# Side-chain substitutions in a minibinder against Neisseria gonorrhoeae YggS

The target is a YggS family pyridoxal phosphate-dependent enzyme from Neisseria gonorrhoeae, and the sequence used may represent one domain of it. The site comprises a helical stretch near the N terminus, the neighboring loops and strands, and a strand and loop near the C terminus. All structures and binding effects described here come from computation, not measurement.

Target sequence: GQRDCGENYIQEWYGKTEELADLTDIVWHVIGDVQSNKTKFVAERAHWVHTVCRLKTAVRLSRQRRSLMPPLQVCVEVNIAGEAAKHGVAPEEAVALAVEVAKLPNLVVRGLMCVAKANSSETELKTQFQTMQKLLADLNAAGVKADVLSMGMSDDMPAAIECGATHVRIGSAIFGKRG

Starting minibinder, 67 residues: MSRREFRQYLLRFAAQMLEKEAAGREDEPPPVTVPTSDPEAIARLNEAFQAMTLEDARRIVREARRQ

Modelled complex:
């Protein structure tokens, strides 16, 4: 199932990064859940992690990221729609978490990430993405220089861009897979 | 977006396709994160990713290694 694939995903990804280590131009982004027992693999090979939603995960990544490596680029994932089964920190807790993560060595908080609720209306999409804009502004007002909104994929990408997305996710089945 | 930058995004997606194939997984590869500064490039990458086959992905990686 998805949980089993999630457990193996980081290890399989890590193996591919080893196999392709000679291709130094690849910038590795982790956009899936990072289980606490898998943080060392991420800290060794990722350039970006978009899915930090717990301070414990960030502390482990910080400890495991070698100080001679470029700092790991981090987005805090926000559970923008409040869905109980979904990944991400509650919106009202996002800035506080990001401020704490920003204090950790070997990491750089670049901003925030979300995945919009499936089957949202246009109005619902814009509300979600505008909330993300406000959270990024609040994060900057709290003293963390953050410039990334990682949001938008498939059909919701135009709304995300209109609302200030700086990074979107593009895949092979944007129109061929139920989203 | 320069031609070199475009190839780097193709390479990232190709690598993810090959990862999924090597793991024997049938689900789609993870998407690639792309900056929004060049909307025309986003459209071109969407088209290229939708059309990319495993054979294409292997070729892209092979060509990158030859440089």
């Amino acid at each position: 199932g998805q949980r089993d694939c999630g457990e193996n995903y980081i290890q399989e990804w890590y193996g591919k990064t080893e196999e392709l280590a000679d291709l130094t131009d690849i910038v590795w982004h982790v956009i899936g859940d990072v289980q606490s027992n898998k943080t060392k693999f991420v800290a060794e090979r990722a350039h970006w992690v978009h899915t930090v939603c717990r301070l414990k995960t960030a502390v482990r990544l910080s400890r495991q990221r070698r100080s001679l490596m470029p700092p790991l680029q981090v987005c805090v994932e926000v559970n923008i729609a409040g869905e109980a089964a979904k990944h991400g920190v509650a919106p009202e807790e996002a800035v506080a978490l990001a401020v704490e993560v920003a204090k950790l060595p070997n990491l750089v908080v670049r901003g925030l990430m979300c995945v919009a609720k499936a089957n949202s209306s246009e109005t619902e999409l814009k509300t979600q993405f505008q909330t993300m804009q406000k959270l990024l502004a609040d994060l900057n007002a709290a003293g963390v220089k953050a410039d990334v909104l990682s949001m938008g994929m498939s059909d919701d990408m135009p709304a995300a861009i209109e609302c200030g997305a700086t990074h979107v996710r593009i895949g092979s089945a944007i129109f061929g897979k139920r989203g | 977006m320069s031609r070199r930058e475009f190839r780097q995004y193709l390479l990232r997606f190709a690598a993810q396709m090959l990862e999924k194939e090597a793991a024997g997984r049938e689900d789609e590869p993870p998407p690639v994160t792309v900056p929004t500064s060049d909307p025309e490039a986003i459209a071109r990458l969407n088209e290229a990713f939708q059309a990319m086959t495993l054979e294409d992905a292997r070729r892209i990686v092979r060509e990158a290694r030859r440089q």

In the starting model, the binder's first helix lies across target Glu12, Lys16 and Leu23 to His29. A short binder strand pairs with the target backbone at Val168 and Ile170, the second helix covers target Ile170 to Ser172, and the third reaches target Asp22 and Leu23. All substitutions are in the binder. Each mutant is built on and compared with the template, the best design so far, which is initially the starting sequence.

## 1. Glu19→Asp

Glu19→Asp leaves predicted affinity essentially unchanged. In the binder's first helix, Glu19 rests against target Glu12 and Lys16. The shorter aspartate forms a salt bridge with Lys16 but also places its negative charge near Glu12, so attraction and repulsion may cancel. The template is retained.

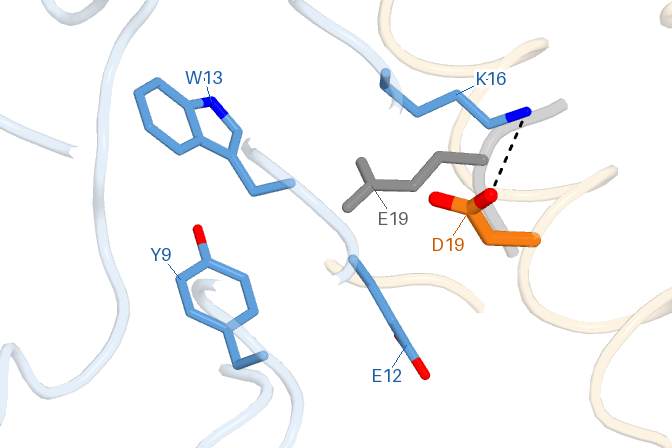
Glu19→Asp near target Tyr9, Glu12, Trp13 and Lys16, with the old side chain in gray, the new one in orange and target residues in blue. The close-ups each come from a single predicted structure, whose polar contacts are dashed; only those that persist from model to model count as bonds in the text.

## 2. Phe49→Trp

The Phe49→Trp mutant comes out behind in the prediction and is discarded. Both rings pack against target Ile170 and Gly171 from the second helix, so the larger indole gains no new partner. Around it, binder Phe13 moves from target Gly171 to Ile170, binder Pro31 does the reverse, and binder Ile42 loses target Met157. The extra bulk probably disturbs an already filled space.

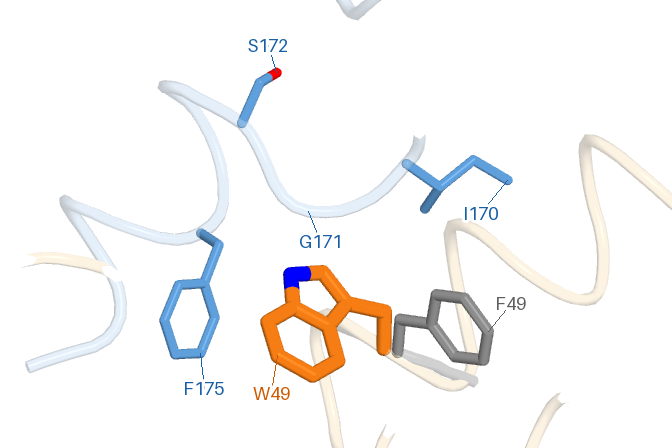
Phe49→Trp with target Ile170, Gly171, Ser172 and Phe175.

## 3. Gln50→Asn

Gln50→Asn has no appreciable effect on the modelled interface and is not adopted. The shorter amide, on the second helix, exchanges packing against target Ser172 for a hydrogen bond to the backbone of target Ala173. Binder Pro31 gains target Gln2, while binder Pro30 and Ile42 lose target Tyr9 and Met157, respectively. Either amide appears to suit this loop.

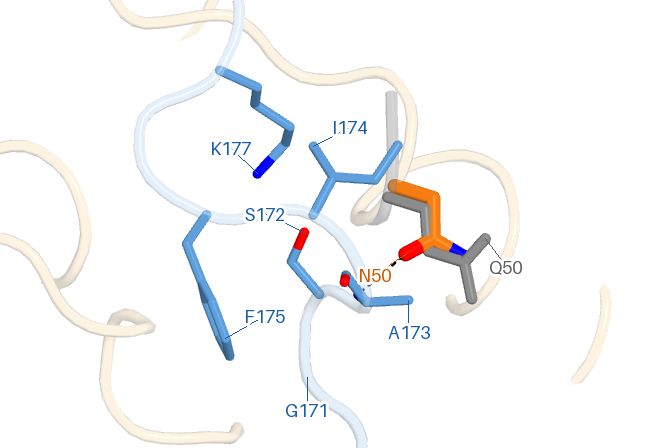
Gln50→Asn beside the target segment from Gly171 to Lys177.

## 4. Glu19→Asn

With Glu19→Asn, the prediction is level with the template, which stays in place. Asparagine touches target Glu12 and Lys16 just as glutamate does. Removing the negative charge without reaching any new surface evidently offers little.

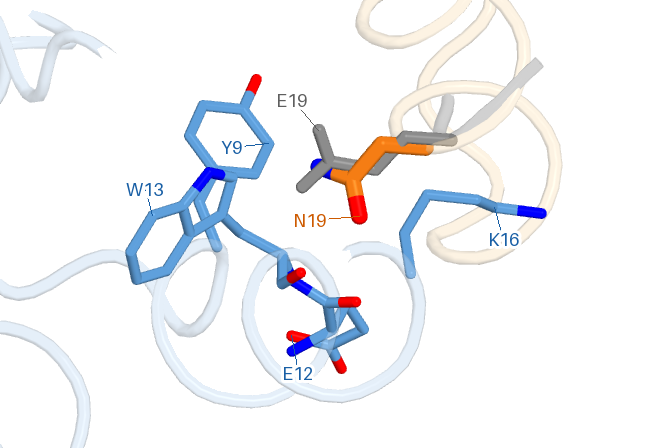
Glu19→Asn with target Tyr9, Glu12, Trp13 and Lys16.

## 5. Arg12→Trp, Pro29→Glu and Asn46→Tyr

Combining Arg12→Trp, Pro29→Glu and Asn46→Tyr gives a much lower predicted affinity, and the mutant is rejected. In the first helix, Arg12 hydrogen-bonds to the backbone of target Val27 and lies against Val27 and His29, whereas tryptophan contacts target Trp28 instead. Loop residue Pro29 only grazes target Ser172, and its glutamate replacement meets target Phe175. Tyr46, in the second helix, keeps target Ile170 and adds Ile174.

The binder also shifts on the target, with its Phe13 moving from target Gly171 to Phe175. Two bulky rings and the loss of a rigid proline could each contribute, but their effects cannot be separated.

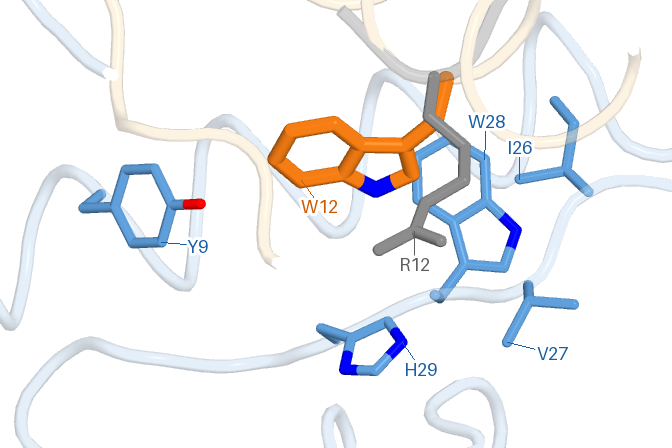
Arg12→Trp with target Tyr9, Ile26, Val27, Trp28 and His29.

## 6. Glu19→Phe

The modelled interface improves with Glu19→Phe, and this mutant becomes the template. The ring leaves target Glu12, keeps Lys16 and reaches Trp13, Thr17, Leu20 and Trp28. Binder Arg25 also settles against target Tyr9. Behind the charged target residues lies an aromatic and aliphatic patch, and covering it with a nonpolar group plausibly supplies what glutamate, aspartate and asparagine cannot.

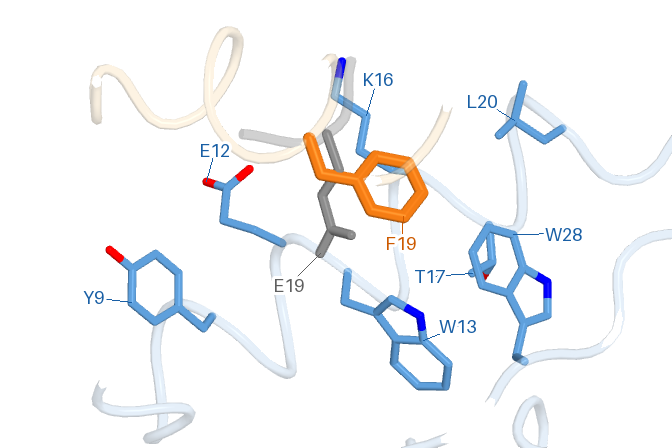
Glu19→Phe among target Trp13, Lys16, Thr17, Leu20 and Trp28.

## 7. Asn46→Val

Asn46→Val is computed to be neutral and is not carried forward. In the current template, Asn46 touches target Ile170 and Phe175, while valine keeps only Ile170. Binder Ile42 loses target Ile170, and binder Arg12 loses its hydrogen bonds to target His29 and the Val27 backbone. The contacts alone do not explain why these losses cost so little.

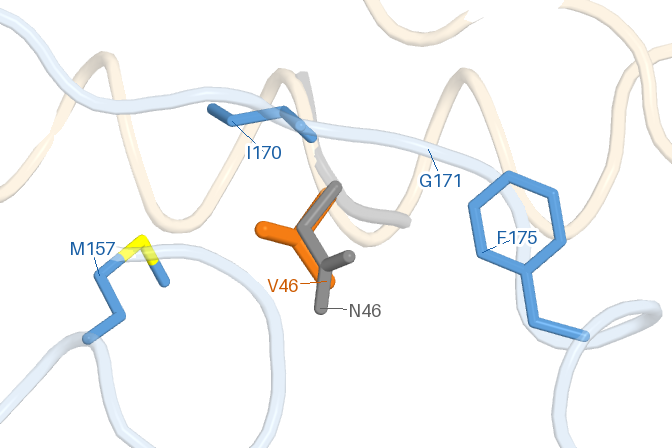
Asn46→Val with target Met157, Ile170, Gly171 and Phe175.

## 8. Phe19→Val

Predicted affinity is higher with Phe19→Val, which is adopted as the new template. Valine keeps target Trp13 and Lys16 and gains Tyr9, giving up Thr17, Leu20 and Trp28. Nearby, binder Leu18 now meets target Lys16, and binder Ala23 meets target Tyr9 and Glu12, although the Arg12 hydrogen bonds are lost. A compact nonpolar side chain may let this end of the helix sit closer, spreading the packing among its neighbors.

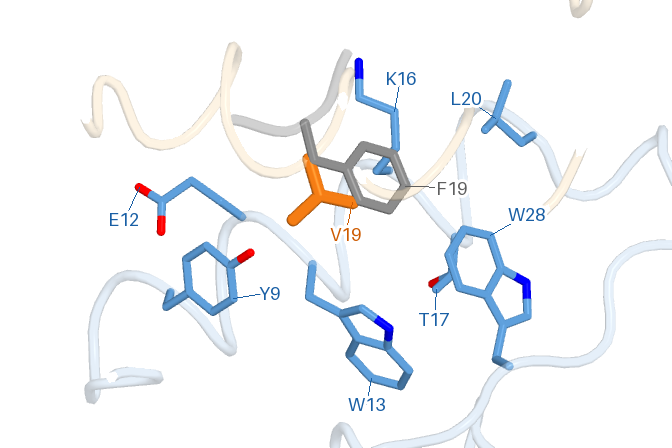
Phe19→Val with target Tyr9, Trp13, Lys16, Thr17, Leu20 and Trp28.

## 9. Ala22→Leu

Ala22→Leu is computed to be unfavorable, so alanine stays. Near the end of the first helix, Ala22 makes only marginal contact with target Glu12 and Lys16. Leucine packs against Lys16, but binder Ala23 loses target Tyr9. The larger side chain may prop the helix away from the target while covering only a flexible, charged residue.

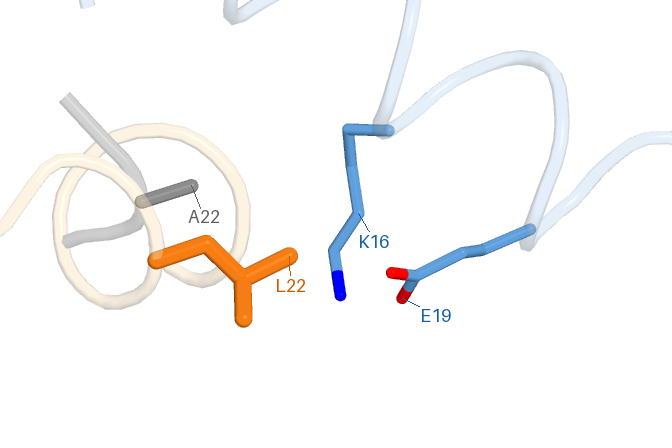
Ala22→Leu near target Lys16 and Glu19.

## 10. Phe13→His, Glu26→Tyr and Pro31→Leu

The mutant carrying Phe13→His, Glu26→Tyr and Pro31→Leu comes out ahead in the prediction, and all three substitutions enter the template. In the first helix, His13 trades the phenyl ring's packing on target Gly171 for a hydrogen bond to the Ser172 backbone. In the following loop, Glu26 has no persistent partner, whereas tyrosine lies along target Phe175, Gly176 and Lys177. Pro31, just before the binder strand, touches target Ile31 and Arg169; leucine keeps Ile31 and reaches Gln2, Met153 and Ile170 in place of Arg169.

Binder Val19 also gains target Trp28, and binder Lys20 packs against and hydrogen-bonds to target Tyr9, which binder Pro30 releases. The new backbone hydrogen bond, the aromatic packing and the fuller hydrophobic contact are all plausible contributors, but none is tested alone.

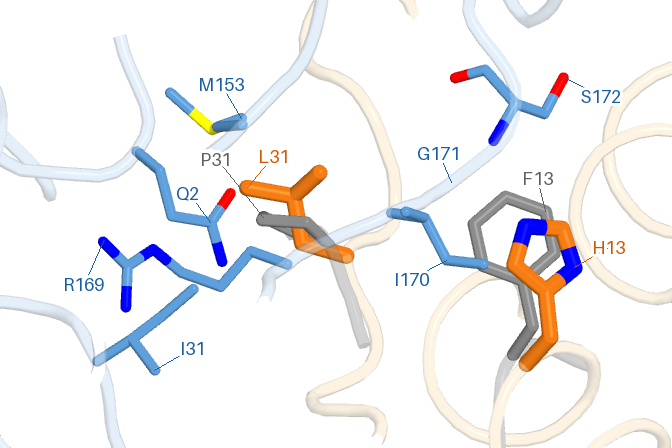
Pro31→Leu and Phe13→His with target Gln2, Ile31, Met153 and Arg169 to Ser172.

## 11. Leu11→Met

Leu11→Met makes no clear difference to predicted affinity and is set aside. From the first helix, methionine keeps leucine's contact with target Ile26 and extends to target Leu23. On the third helix, contact with that same Leu23 passes from binder Ala64 to Val61. Hydrophobic packing seems to be redistributed with no net gain.

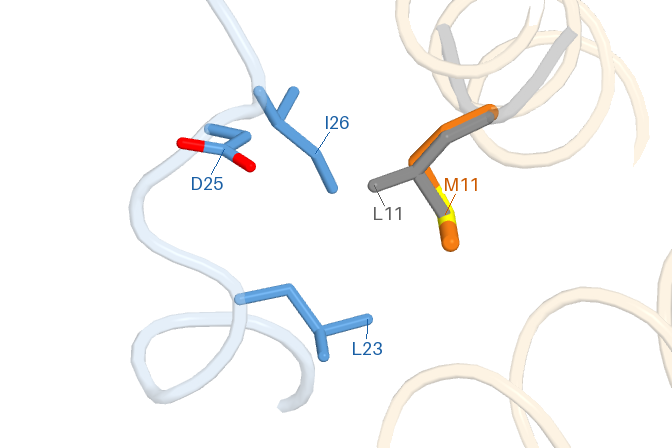
Leu11→Met with target Leu23, Asp25 and Ile26.

## 12. Phe49→Met

The Phe49→Met mutant ties with the template in the prediction and does not replace it. Methionine preserves packing against target Ile170 and Gly171, and its backbone hydrogen-bonds to target Ser172. Binder Gln8 gains a hydrogen bond to target Asp25, while binder Tyr26 loses target Gly176. Together with the tryptophan result, this suggests that the position has a size limit but does not require a ring.

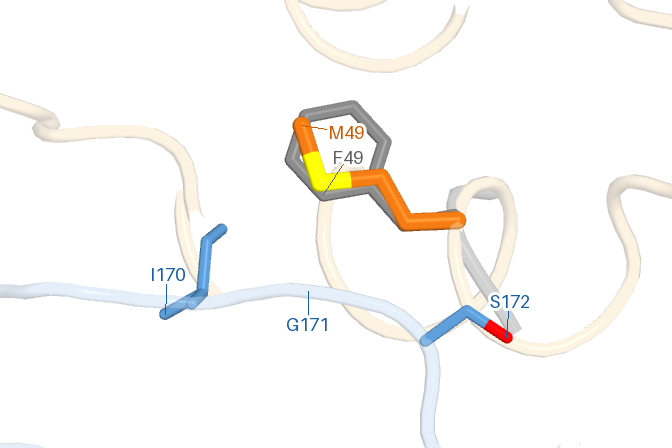
Phe49→Met with target Ile170, Gly171 and Ser172.

## 13. Arg12→Gln

After Arg12→Gln, the modelled interface is about as good as before, and arginine is kept. Arg12 in this template simply rests on target Val27. Glutamine adds target Ile26 and a hydrogen bond to the Val27 backbone, and binder Gln8 bonds to the backbone of target Asp25. The positive charge appears dispensable, and the new hydrogen bonds may do little more than replace those made with water.

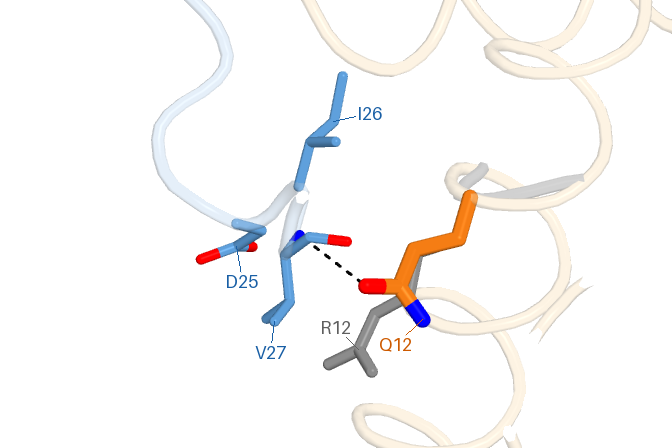
Arg12→Gln with target Asp25, Ile26 and Val27.

## 14. Lys20→Gln

Lys20→Gln is neither favorable nor unfavorable in the computation, leaving the template as it is. Lys20, on the first helix, touches target Tyr9 and Phe175 and hydrogen-bonds to the tyrosine. Glutamine retains only Phe175, while binder Leu31 picks up target Arg169. The bond to Tyr9 therefore seems inessential.

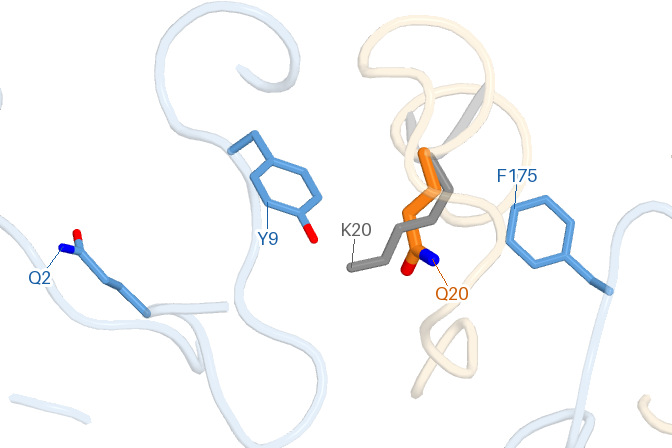
Lys20→Gln with target Gln2, Tyr9 and Phe175.

## 15. Leu18→Phe

Predicted affinity holds steady with Leu18→Phe, which is not taken up. Either side chain lies against target Lys16 from the first helix. Binder Val19 loses target Tyr9 and Trp28, the hydrogen bond to Tyr9 passes from binder Lys20 to Arg25, and binder Leu11 gains target Leu23. The ring finds no additional partner, and the surrounding changes apparently balance.

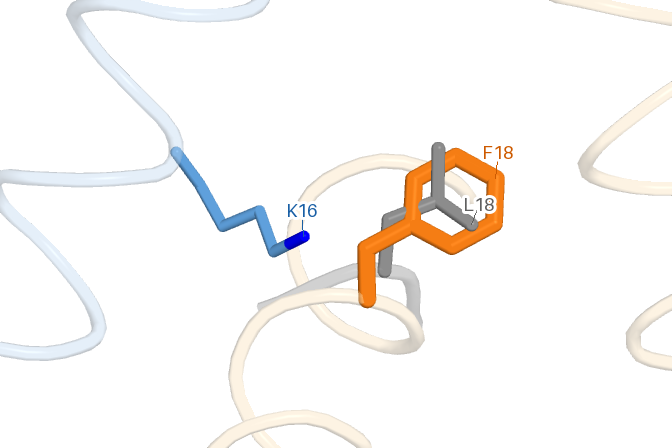
Leu18→Phe beside target Lys16.

## 16. Arg65→Lys

Arg65→Lys yields a comparable prediction, and the template keeps arginine. At the end of the third helix, lysine reproduces the salt bridge to target Asp22, the hydrogen bond to the backbone of target Glu19 and the packing on target Leu23. Either long, positively charged side chain appears to fit.

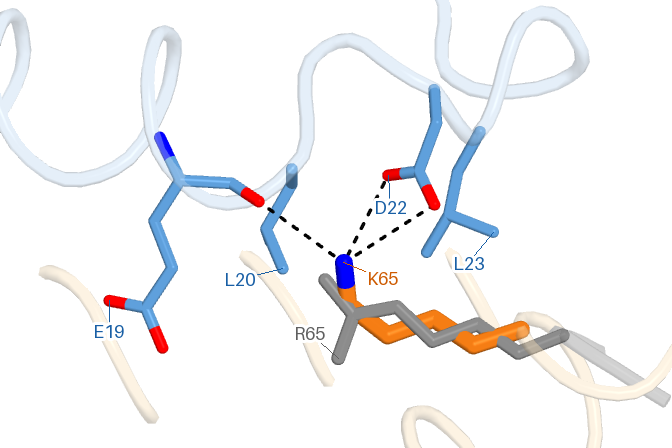
Arg65→Lys with target Glu19, Leu20, Asp22 and Leu23.

## 17. Glu28→Arg, Val34→Leu and Ile42→Ala

The modelled interface deteriorates when Glu28→Arg, Val34→Leu and Ile42→Ala are combined, and none is retained. Loop position 28 only brushes the target with either charge. In the strand, Leu34 preserves valine's backbone pairing with target Val168 and its packing on Ile170. In the second helix, Ala42 still touches target Met157 but no longer reaches Ile170.

Binder Asn46 gains target Ile170, binder Gln8 bonds to target Asp25, and binder Arg25 loses target Tyr9. Thinner packing at position 42 is a plausible cause, although leucine's weaker preference for strands or the charge reversal could also matter.

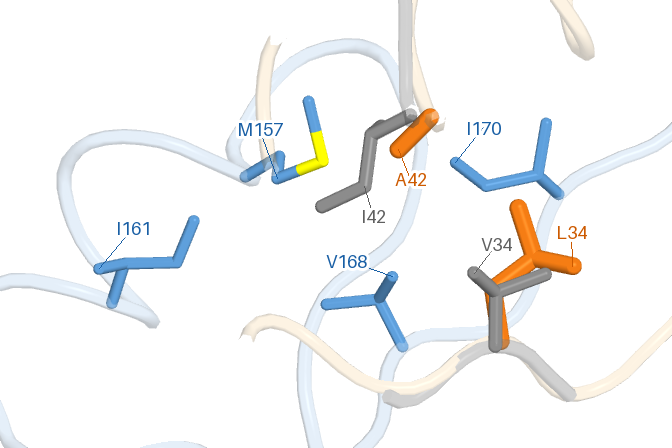
Val34→Leu and Ile42→Ala with target Met157, Ile161, Val168 and Ile170.

## Final design and interface requirements

The best design is mutant 10, which differs from the start by Phe13→His, Glu19→Val, Glu26→Tyr and Pro31→Leu. It comes out far ahead of the starting design in the prediction, and its interface is modelled with confidence.

Final sequence: MSRREFRQYLLRHAAQMLVKEAAGRYDEPPLVTVPTSDPEAIARLNEAFQAMTLEDARRIVREARRQ

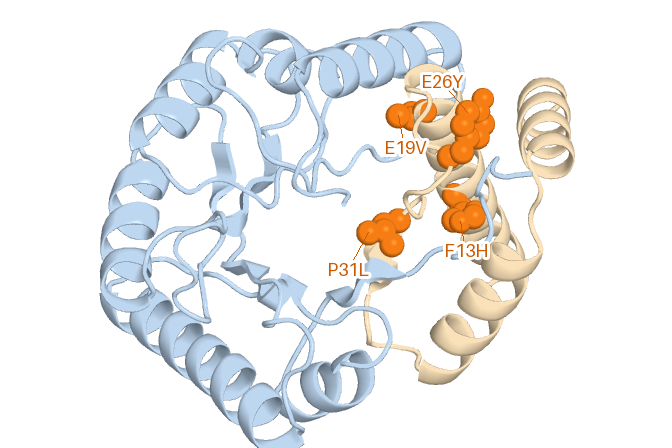
The final complex, with the target in pale blue, the binder in pale orange and side chains that differ from the start as orange spheres.

The predictions favor a compact nonpolar residue at binder position 19, facing target Tyr9, Trp13, Lys16 and Trp28. Valine is preferred to phenylalanine, and phenylalanine to the acidic and amide residues tried. Neighboring position 22 is better as alanine than as leucine. The predictions also favor, as a set, binder His13 at the backbone of target Ser172, an aromatic Tyr26 along target Phe175 to Lys177, and an aliphatic Leu31 against target Ile31, Met153 and Ile170.

The modelled interface also rests on features present from the start. Binder Val32, Val34 and Thr36 pair with the target backbone at Ile170, Val168 and Thr166, and binder Ile42 and Phe49 cover target Ile170. Position 49 accepts phenylalanine or methionine, and position 65 accepts either arginine or lysine opposite target Asp22. The single substitutions tried at binder positions 11, 12, 18, 20, 46 and 50 are tolerated without predicted gain, even when they add hydrogen bonds. The predictions argue against extra bulk at positions 22 and 49, and against the combinations Trp12/Glu29/Tyr46 and Arg28/Leu34/Ala42, whose individual effects remain unresolved.